# Design review: a minibinder for an actinomycete CGNR zinc finger protein

The target was a zinc finger CGNR domain-containing protein from Actinomycetes.

Target sequence: MVAVEFPILGTEPLSVEFANTLYGLGDPVDYLRVPEWIDLWFAETGHRANGAMGEDGERIRALRDAVHAVLSAAVEARPAESGAVQCLNEFAAAAPTVLRLDWAAGAPVSRWMDTVRGPDAVLGRIATCCIELLTGPRAERLRRCPGPGCSMFFVKNHPRRRWCDPSCGHRDRQARYYRRRLARGASR

Starting binder: MRYTPWRDFIPAEDEIREFGADIDDPDQVEAYLRILYGAESRFEYRAERSADGRSVIYSKRRRLPD

Co-folded model of the target and the binder:
Amino acid sequence: MVAVEFPILGTEPLSVEFANTLYGLGDPVDYLRVPEWIDLWFAETGHRANGAMGEDGERIRALRDAVHAVLSAAVEARPAESGAVQCLNEFAAAAPTVLRLDWAAGAPVSRWMDTVRGPDAVLGRIATCCIELLTGPRAERLRRCPGPGCSMFFVKNHPRRRWCDPSCGHRDRQARYYRRRLARGASR
Amino acid sequence: MRYTPWRDFIPAEDEIREFGADIDDPDQVEAYLRILYGAESRFEYRAERSADGRSVIYSKRRRLPD
Repeated sequence: MVAVEFPILGTEPLSVEFANTLYGLGDPVDYLRVPEWIDLWFAETGHRANGAMGEDGERIRALRDAVHAVLSAAVEARPAESGAVQCLNEFAAAAPTVLRLDWAAGAPVSRWMDTVRGPDAVLGRIATCCIELLTGPRAERLRRCPGPGCSMFFVKNHPRRRWCDPSCGHRDRQARYYRRRLARGASR
Repeated sequence: MRYTPWRDFIPAEDEIREFGADIDDPDQVEAYLRILYGAESRFEYRAERSADGRSVIYSKRRRLPD
């Protein structure tokens, strides 16, 4: 089994974590490129399906690219491409959920129940998560991390939080220091 | 309960200062980390003095599903 450290924040909605599998600005690393990495990612995020997810890598990456595109559009305050919106809607429609009432524990509770099994259920859940994020109150707190070379999306859960991860704040400070030294060093 | 291994990291120095935490006080840094980055129960953060007492080592781990 190949050891890989995924760019997982662990605190973000599933659709945000999924978009972050494409990491970097100029020459991004695709953490869903290798079939085994796809299966590991879904296992590590707690969203395994019955069946091997990695065998359908092209479709999974297509959904990831659509999610990434709509999150990018949201943070840039511009319309998403219609193809990306259509892609989200198609995956959500392929795996509808229904609301179910349970009362056996002495109080009524509701739960969403999947109508399909396997990979389509997981991908539909990602698409639905993305739609709910974009149309809900958290949309206004969606950010792209401003760290040098970072591309991570995150939901700004506290007004003072600037980074996807504290390490990005450290890297930004180092990069600013290095730029100032280069400017002074060029005059030497 | 299962976690990723502890991973050391260097915190955002300017952000800690703006939060009002003392970067040399592990308890204050842990509070900063929990409030800004660990509001969910899925992460644990740790700030400990080094064995020689001269620095603070910051680390985090994430809860694995199931």

All structures and changes in binding described here were computed, and none was measured.

## Round 1: K60->R

K60->R ranked higher than the starting design and became the current lead. This position, on the binder's second strand, formed a salt bridge with target D165 both before and after the substitution. Arginine's broad guanidinium group may suit that carboxylate better than lysine's amine does.

Nearby contacts shifted too. Binder S41 settled against target T11, and binder R42 packed on target G10 and made a backbone hydrogen bond with it. Binder F43 left target L9 and G10, and binder R62 left target I8. The gain could have come from this rearrangement as well as from the salt bridge.

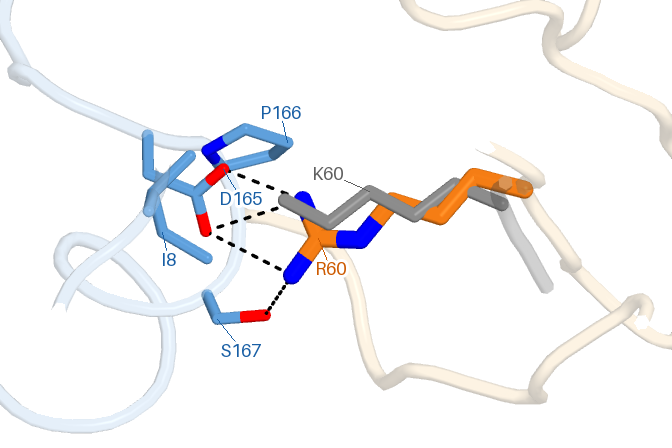
K60->R near target I8, D165, P166 and S167, with the old side chain in gray, the new one in orange and target residues in blue. These views use one predicted model apiece and draw its polar contacts as dashes; only those that persist from model to model count as bonds in the text.

## Round 2: L36->K and F43->L

The pair L36->K and F43->L ranked far lower than the current lead. On the binder's second helix, L36 had rested against target H158, R160 and R161. Lysine kept those contacts and added a hydrogen bond to the R160 backbone, but it brought a positive charge up to the arginines. On the first strand, F43 had touched target I8 and T11, whereas the smaller leucine reached only T11. Binder E13 also lost a salt bridge to target R173. Charge repulsion and reduced packing were both plausible costs, and this round could not separate them.

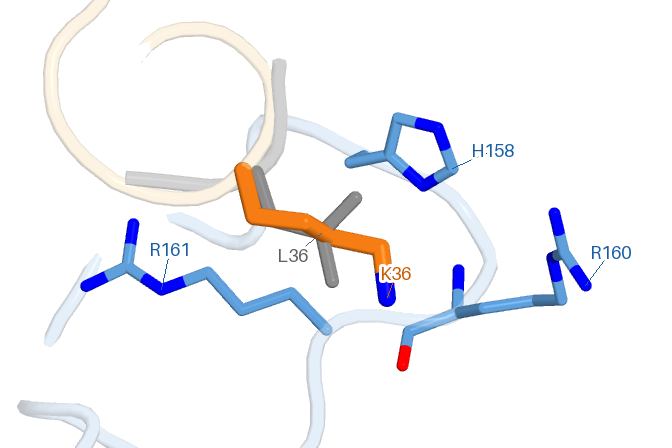
L36->K beside target H158, R160 and R161.

## Round 3: I10->D and I35->T

With I10->D and I35->T, the binder was more likely to bind, by the model, and both were carried forward. Position 10, in the loop before the first helix, lay against target H170 as either isoleucine or aspartate. Position 35, on the second helix, only grazed target H158 in either form. These contacts did not explain the gain. An acid may be welcome near this histidine- and arginine-bearing target helix, but neither substitution was tested alone.

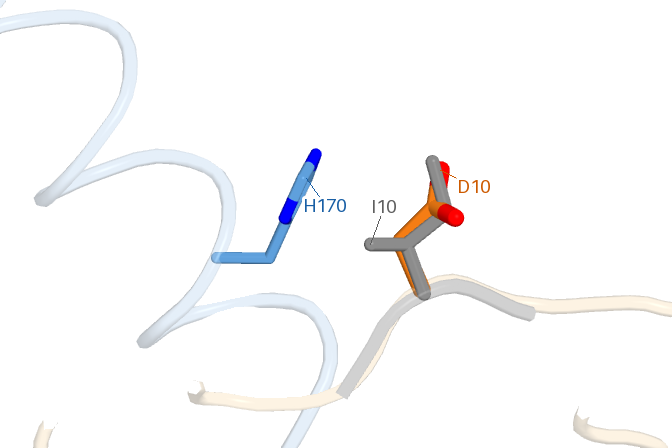
I10->D next to target H170.

## Round 4: A12->D

The predicted effect of A12->D was about neutral, and the current lead kept its alanine. A12, just before the binder's first helix, had packed against target P166 and G169 and made a backbone hydrogen bond with P166. Aspartate stayed on G169 but exchanged the P166 contacts for a hydrogen bond to target W163. The gain and the loss seem to have roughly cancelled.

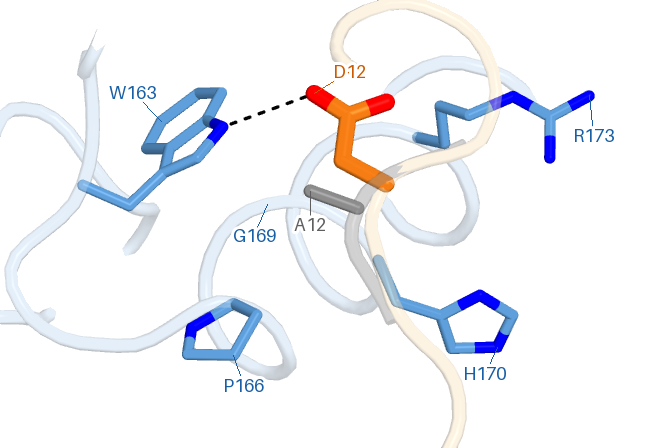
A12->D among target W163, P166, G169, H170 and R173.

## Round 5: F43->W and R62->N

Together, F43->W and R62->N were expected to help, and the variant became the current lead. Tryptophan kept the contact with target I8 and gave up the one with T11. It also hydrogen-bonded to the backbone of target L9, plausibly through the indole NH that phenylalanine lacks. On the second strand, position 62 lost its salt bridge with target E44, and the asparagine only brushed L9.

Elsewhere, binder F19 came to rest on target R160, and binder S41 traded packing on T11 for a hydrogen bond to the target's G10 backbone. Better pairing with this target loop may have outweighed the lost salt bridge, though the credit belonged to the two substitutions jointly.

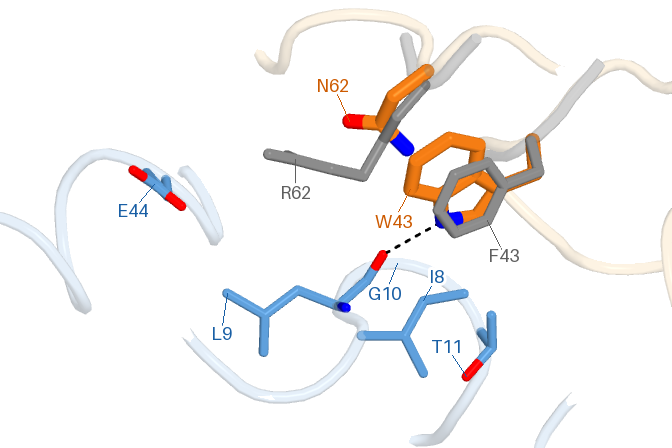
F43->W and R62->N with target I8, L9, G10, T11 and E44.

## Round 6: E13->W and L33->F

Combining E13->W with L33->F ranked lower than the current lead. E13, on the binder's first helix, had hydrogen-bonded to target H170 and packed against H170 and R173. Tryptophan made only glancing contact with them. Position 33, on the second helix, stayed against target P166, while binder D10 lost a backbone hydrogen bond to target S167. Removing the glutamate from a basic patch looked like the likelier cost, although the bulkier F33 could have contributed.

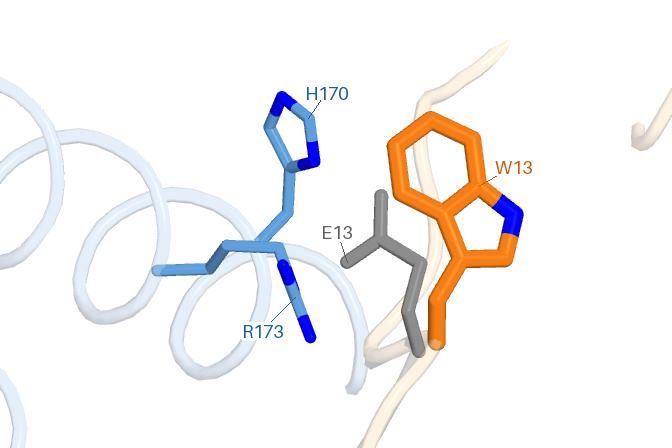
E13->W facing target H170 and R173.

## Round 7: F19->I

F19->I was expected to hurt and was not kept. Both side chains, on the binder's first helix, packed against target R160, but a flat aromatic ring can engage an arginine in a way that branched isoleucine cannot. The binder's loop also loosened: D10 lost its contacts with target S167 and H170, and P11 lost its backbone hydrogen bond to H170. A new contact between binder Y45 and target P166 apparently did not compensate.

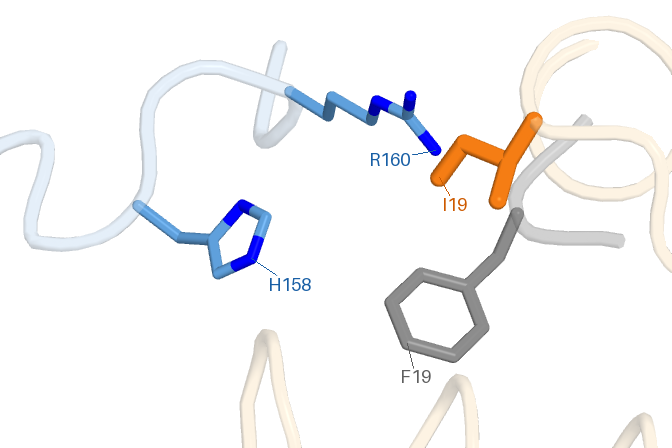
F19->I near target H158 and R160.

## Round 8: E18->R and P65->I

The predicted effect of E18->R with P65->I was strongly negative. E18, on the first helix, had formed a salt bridge with target R162 and a backbone hydrogen bond to target R160. Arginine lost both and set its own positive charge close to R162. Near the binder's C-terminus, P65 had touched target T45 and G46, while isoleucine touched only G46. Binder D10, P11 and A12 also lost contacts with the target. The charge reversal was the most evident explanation, but it was not isolated.

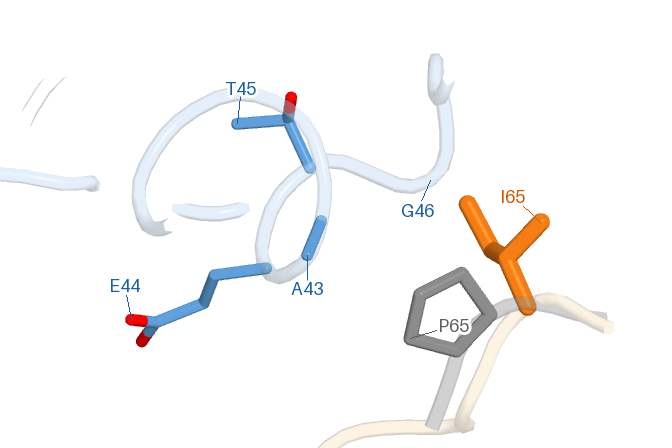
P65->I alongside target A43, E44, T45 and G46.

## Round 9: P11->N and R60->E

P11->N and R60->E made the design far less likely to bind, by the model. The complex could no longer be placed reliably, so no new contacts could be read. In the current lead, P11 made a backbone hydrogen bond to target H170 and R60 paired with target D165. Glutamate would face that aspartate with a like charge, and removing proline could make the loop more flexible. Either might have disrupted the interface.

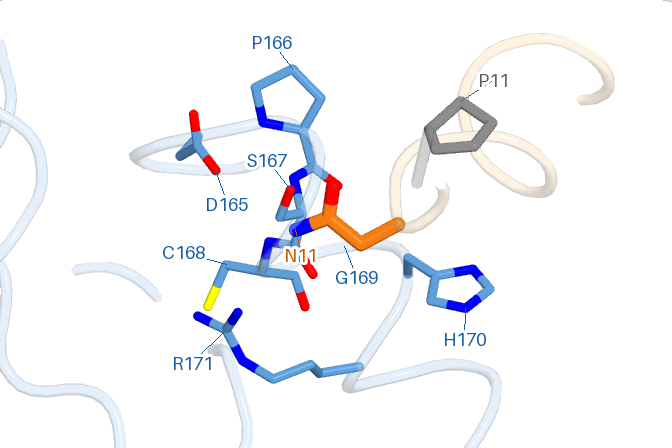
P11->N, with the variant laid onto the earlier design's pose, near target D165 through R171.

## Round 10: E13->D and Y37->W

The variant carrying E13->D and Y37->W ranked much lower than the current lead. Aspartate kept the charge at position 13 but held no stable contact with the target, suggesting that glutamate's length was needed to reach H170 and R173. Y37, on the second helix, had packed against target R161, D165 and P166, and tryptophan extended this to W163 and C164. Meanwhile binder D10 and P11 lost contacts with target H170, and A12 lost its packing on P166. The larger ring may have displaced the loop, or the shorter acid may have released it.

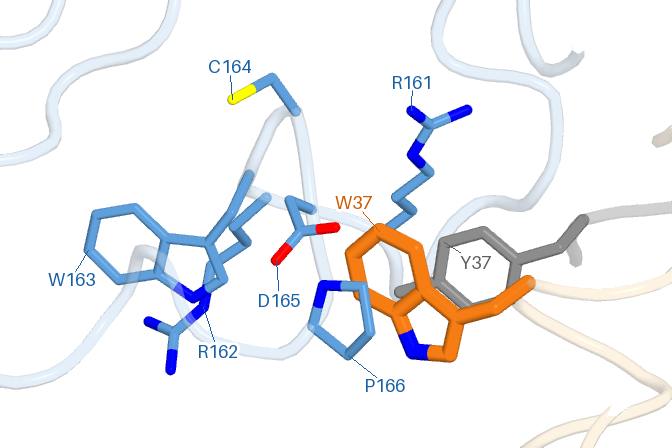
Y37->W against target R161, R162, W163, C164, D165 and P166.

## Round 11: L36->H

On its own, L36->H was expected to hurt greatly. Histidine kept leucine's contacts with target H158, R160 and R161 and added a hydrogen bond to H158. Binder E15 and Y45 also gained contacts. However, binder P11 lost its hydrogen bond to target H170, A12 its packing on P166, and E13 its packing on R173. Like lysine in round 2, this polar replacement added a hydrogen bond in a design that fared much worse. The site probably suits a nonpolar side chain lying along the arginines' aliphatic stems.

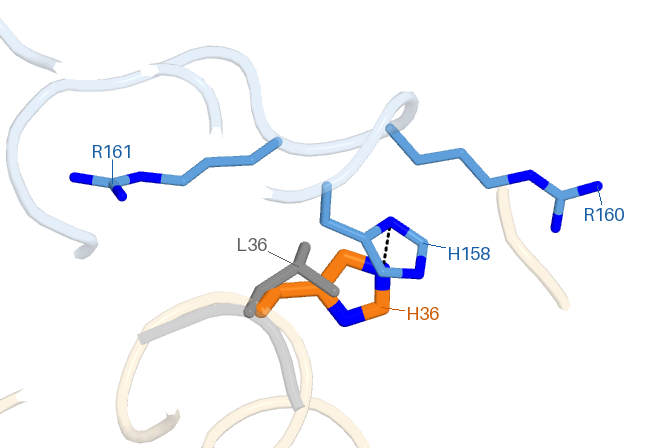
L36->H beside target H158, R160 and R161.

## Round 12: F19->R

F19->R ranked far below the current lead. Packing on target R160 gave way to a backbone hydrogen bond with it, and the new positive charge sat close to target R162. Binder P11, A12 and E13 lost the same contacts as in round 11, despite added packing by W43 and Y45. Together with F19->I, this suggested that the aromatic ring was useful here and that charge repulsion added a further penalty.

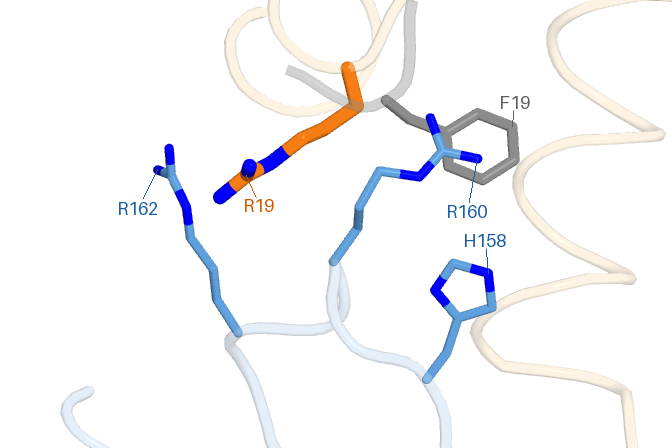
F19->R near target H158, R160 and R162.

## Round 13: E13->D and R17->D

For E13->D with R17->D, the predicted effect was strongly negative, and no dependable binding arrangement emerged. R17, on the first helix, had sat close to the like-charged target R173, so an acid there might have seemed favorable. However, it came with the shortening of E13, which had held target H170 and R173. E13->D was shared with round 10 and was therefore suspect, but the effect of R17->D alone remained unknown.

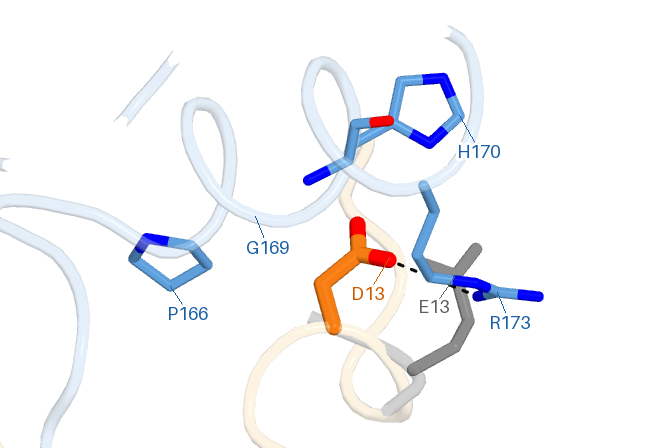
E13->D near target P166, G169, H170 and R173.

## Round 14: E13->W and Y37->Q

With E13->W and Y37->Q, binding was much less likely, by the model, and the binder's position was too uncertain to assign contacts. The substitutions removed both the glutamate that held target H170 and the ring that lay over target R161, D165 and P166. E13->W had fared less badly in round 6, which hinted that losing the tyrosine was costly, although the accompanying substitutions differed.

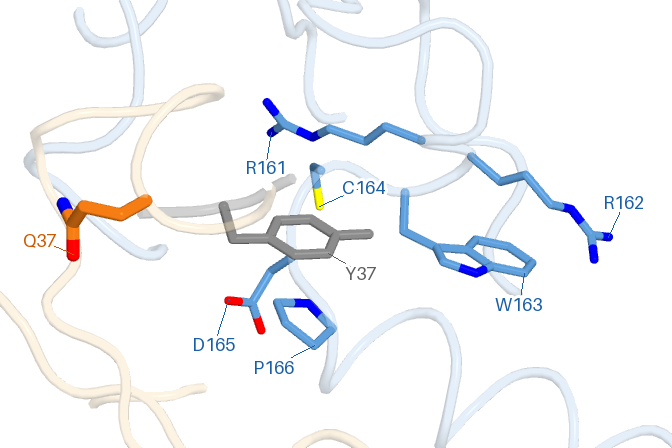
Y37->Q, with the variant laid onto the earlier design's pose, near target R161 through P166.

## Round 15: F9->Y

F9->Y ranked far lower, although it added only a hydroxyl group. This loop residue packed against target P166 in both forms, yet binder P11, A12 and E13 again lost contacts with target H170, P166 and R173, respectively. The hydroxyl may have been hard to accommodate without moving the loop, but the contacts at position 9 did not show why.

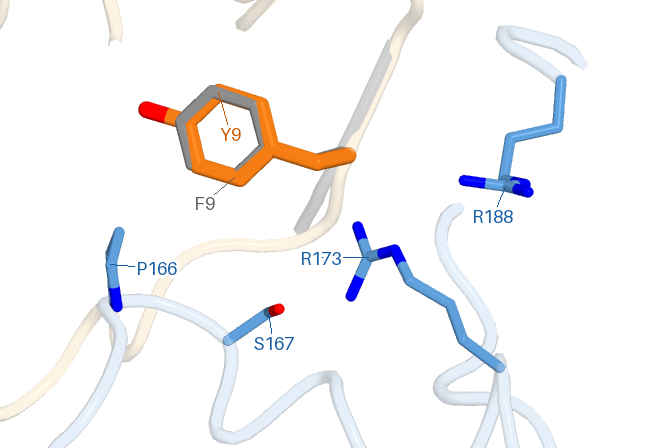
F9->Y, with the old binder laid onto the new pose, near target P166, S167, R173 and R188.

## The final design

The best design was the lead from round 5, carrying I10->D, I35->T, F43->W, K60->R and R62->N. It ranked far higher than the start, and its interface was predicted with confidence.

Final binder: MRYTPWRDFDPAEDEIREFGADIDDPDQVEAYLRTLYGAESRWEYRAERSADGRSVIYSRRNRLPD

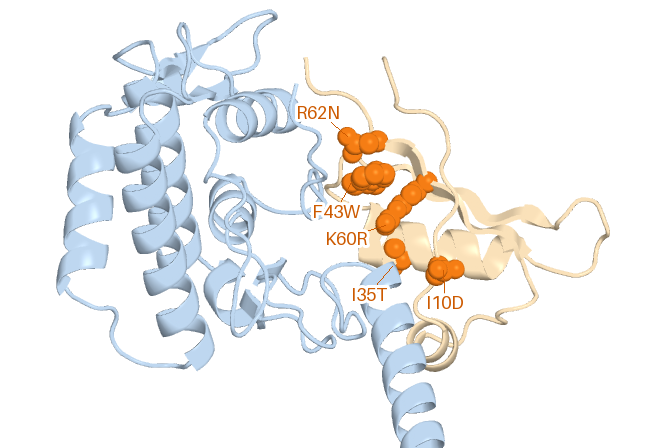
The whole final complex, with the target in pale blue, the binder in pale orange and side chains that differ from the start as orange spheres.

## What this target wants from a binder

The predictions favored acidic residues facing the target's basic surface: binder E13 at H170 and R173, D14 at R173 and R176, and E18 at R162. Every variant that replaced E13 ranked lower, though each carried another substitution, and D14 was never varied. Target D165 called for the opposite charge, with arginine preferred over lysine at binder position 60.

Around these charges, the model favored nonpolar and aromatic packing: binder F9, L33 and Y37 around target P166, F19 on R160, and L36 against H158, R160 and R161. The single substitutions at positions 9, 19 and 36 gave the clearest evidence. At the target's I8 to G10 loop, the best design paired W43 with hydrogen bonds to the target backbone and did without the salt bridge from position 62.

The predictions argued against positive charges near target R160 to R162, an acid facing D165, and polar replacements for binder L36. Many lower-ranked variants also loosened the hold of binder residues 10 to 13 on the target's P166 to R173 helix, and a new contact elsewhere did not rescue them.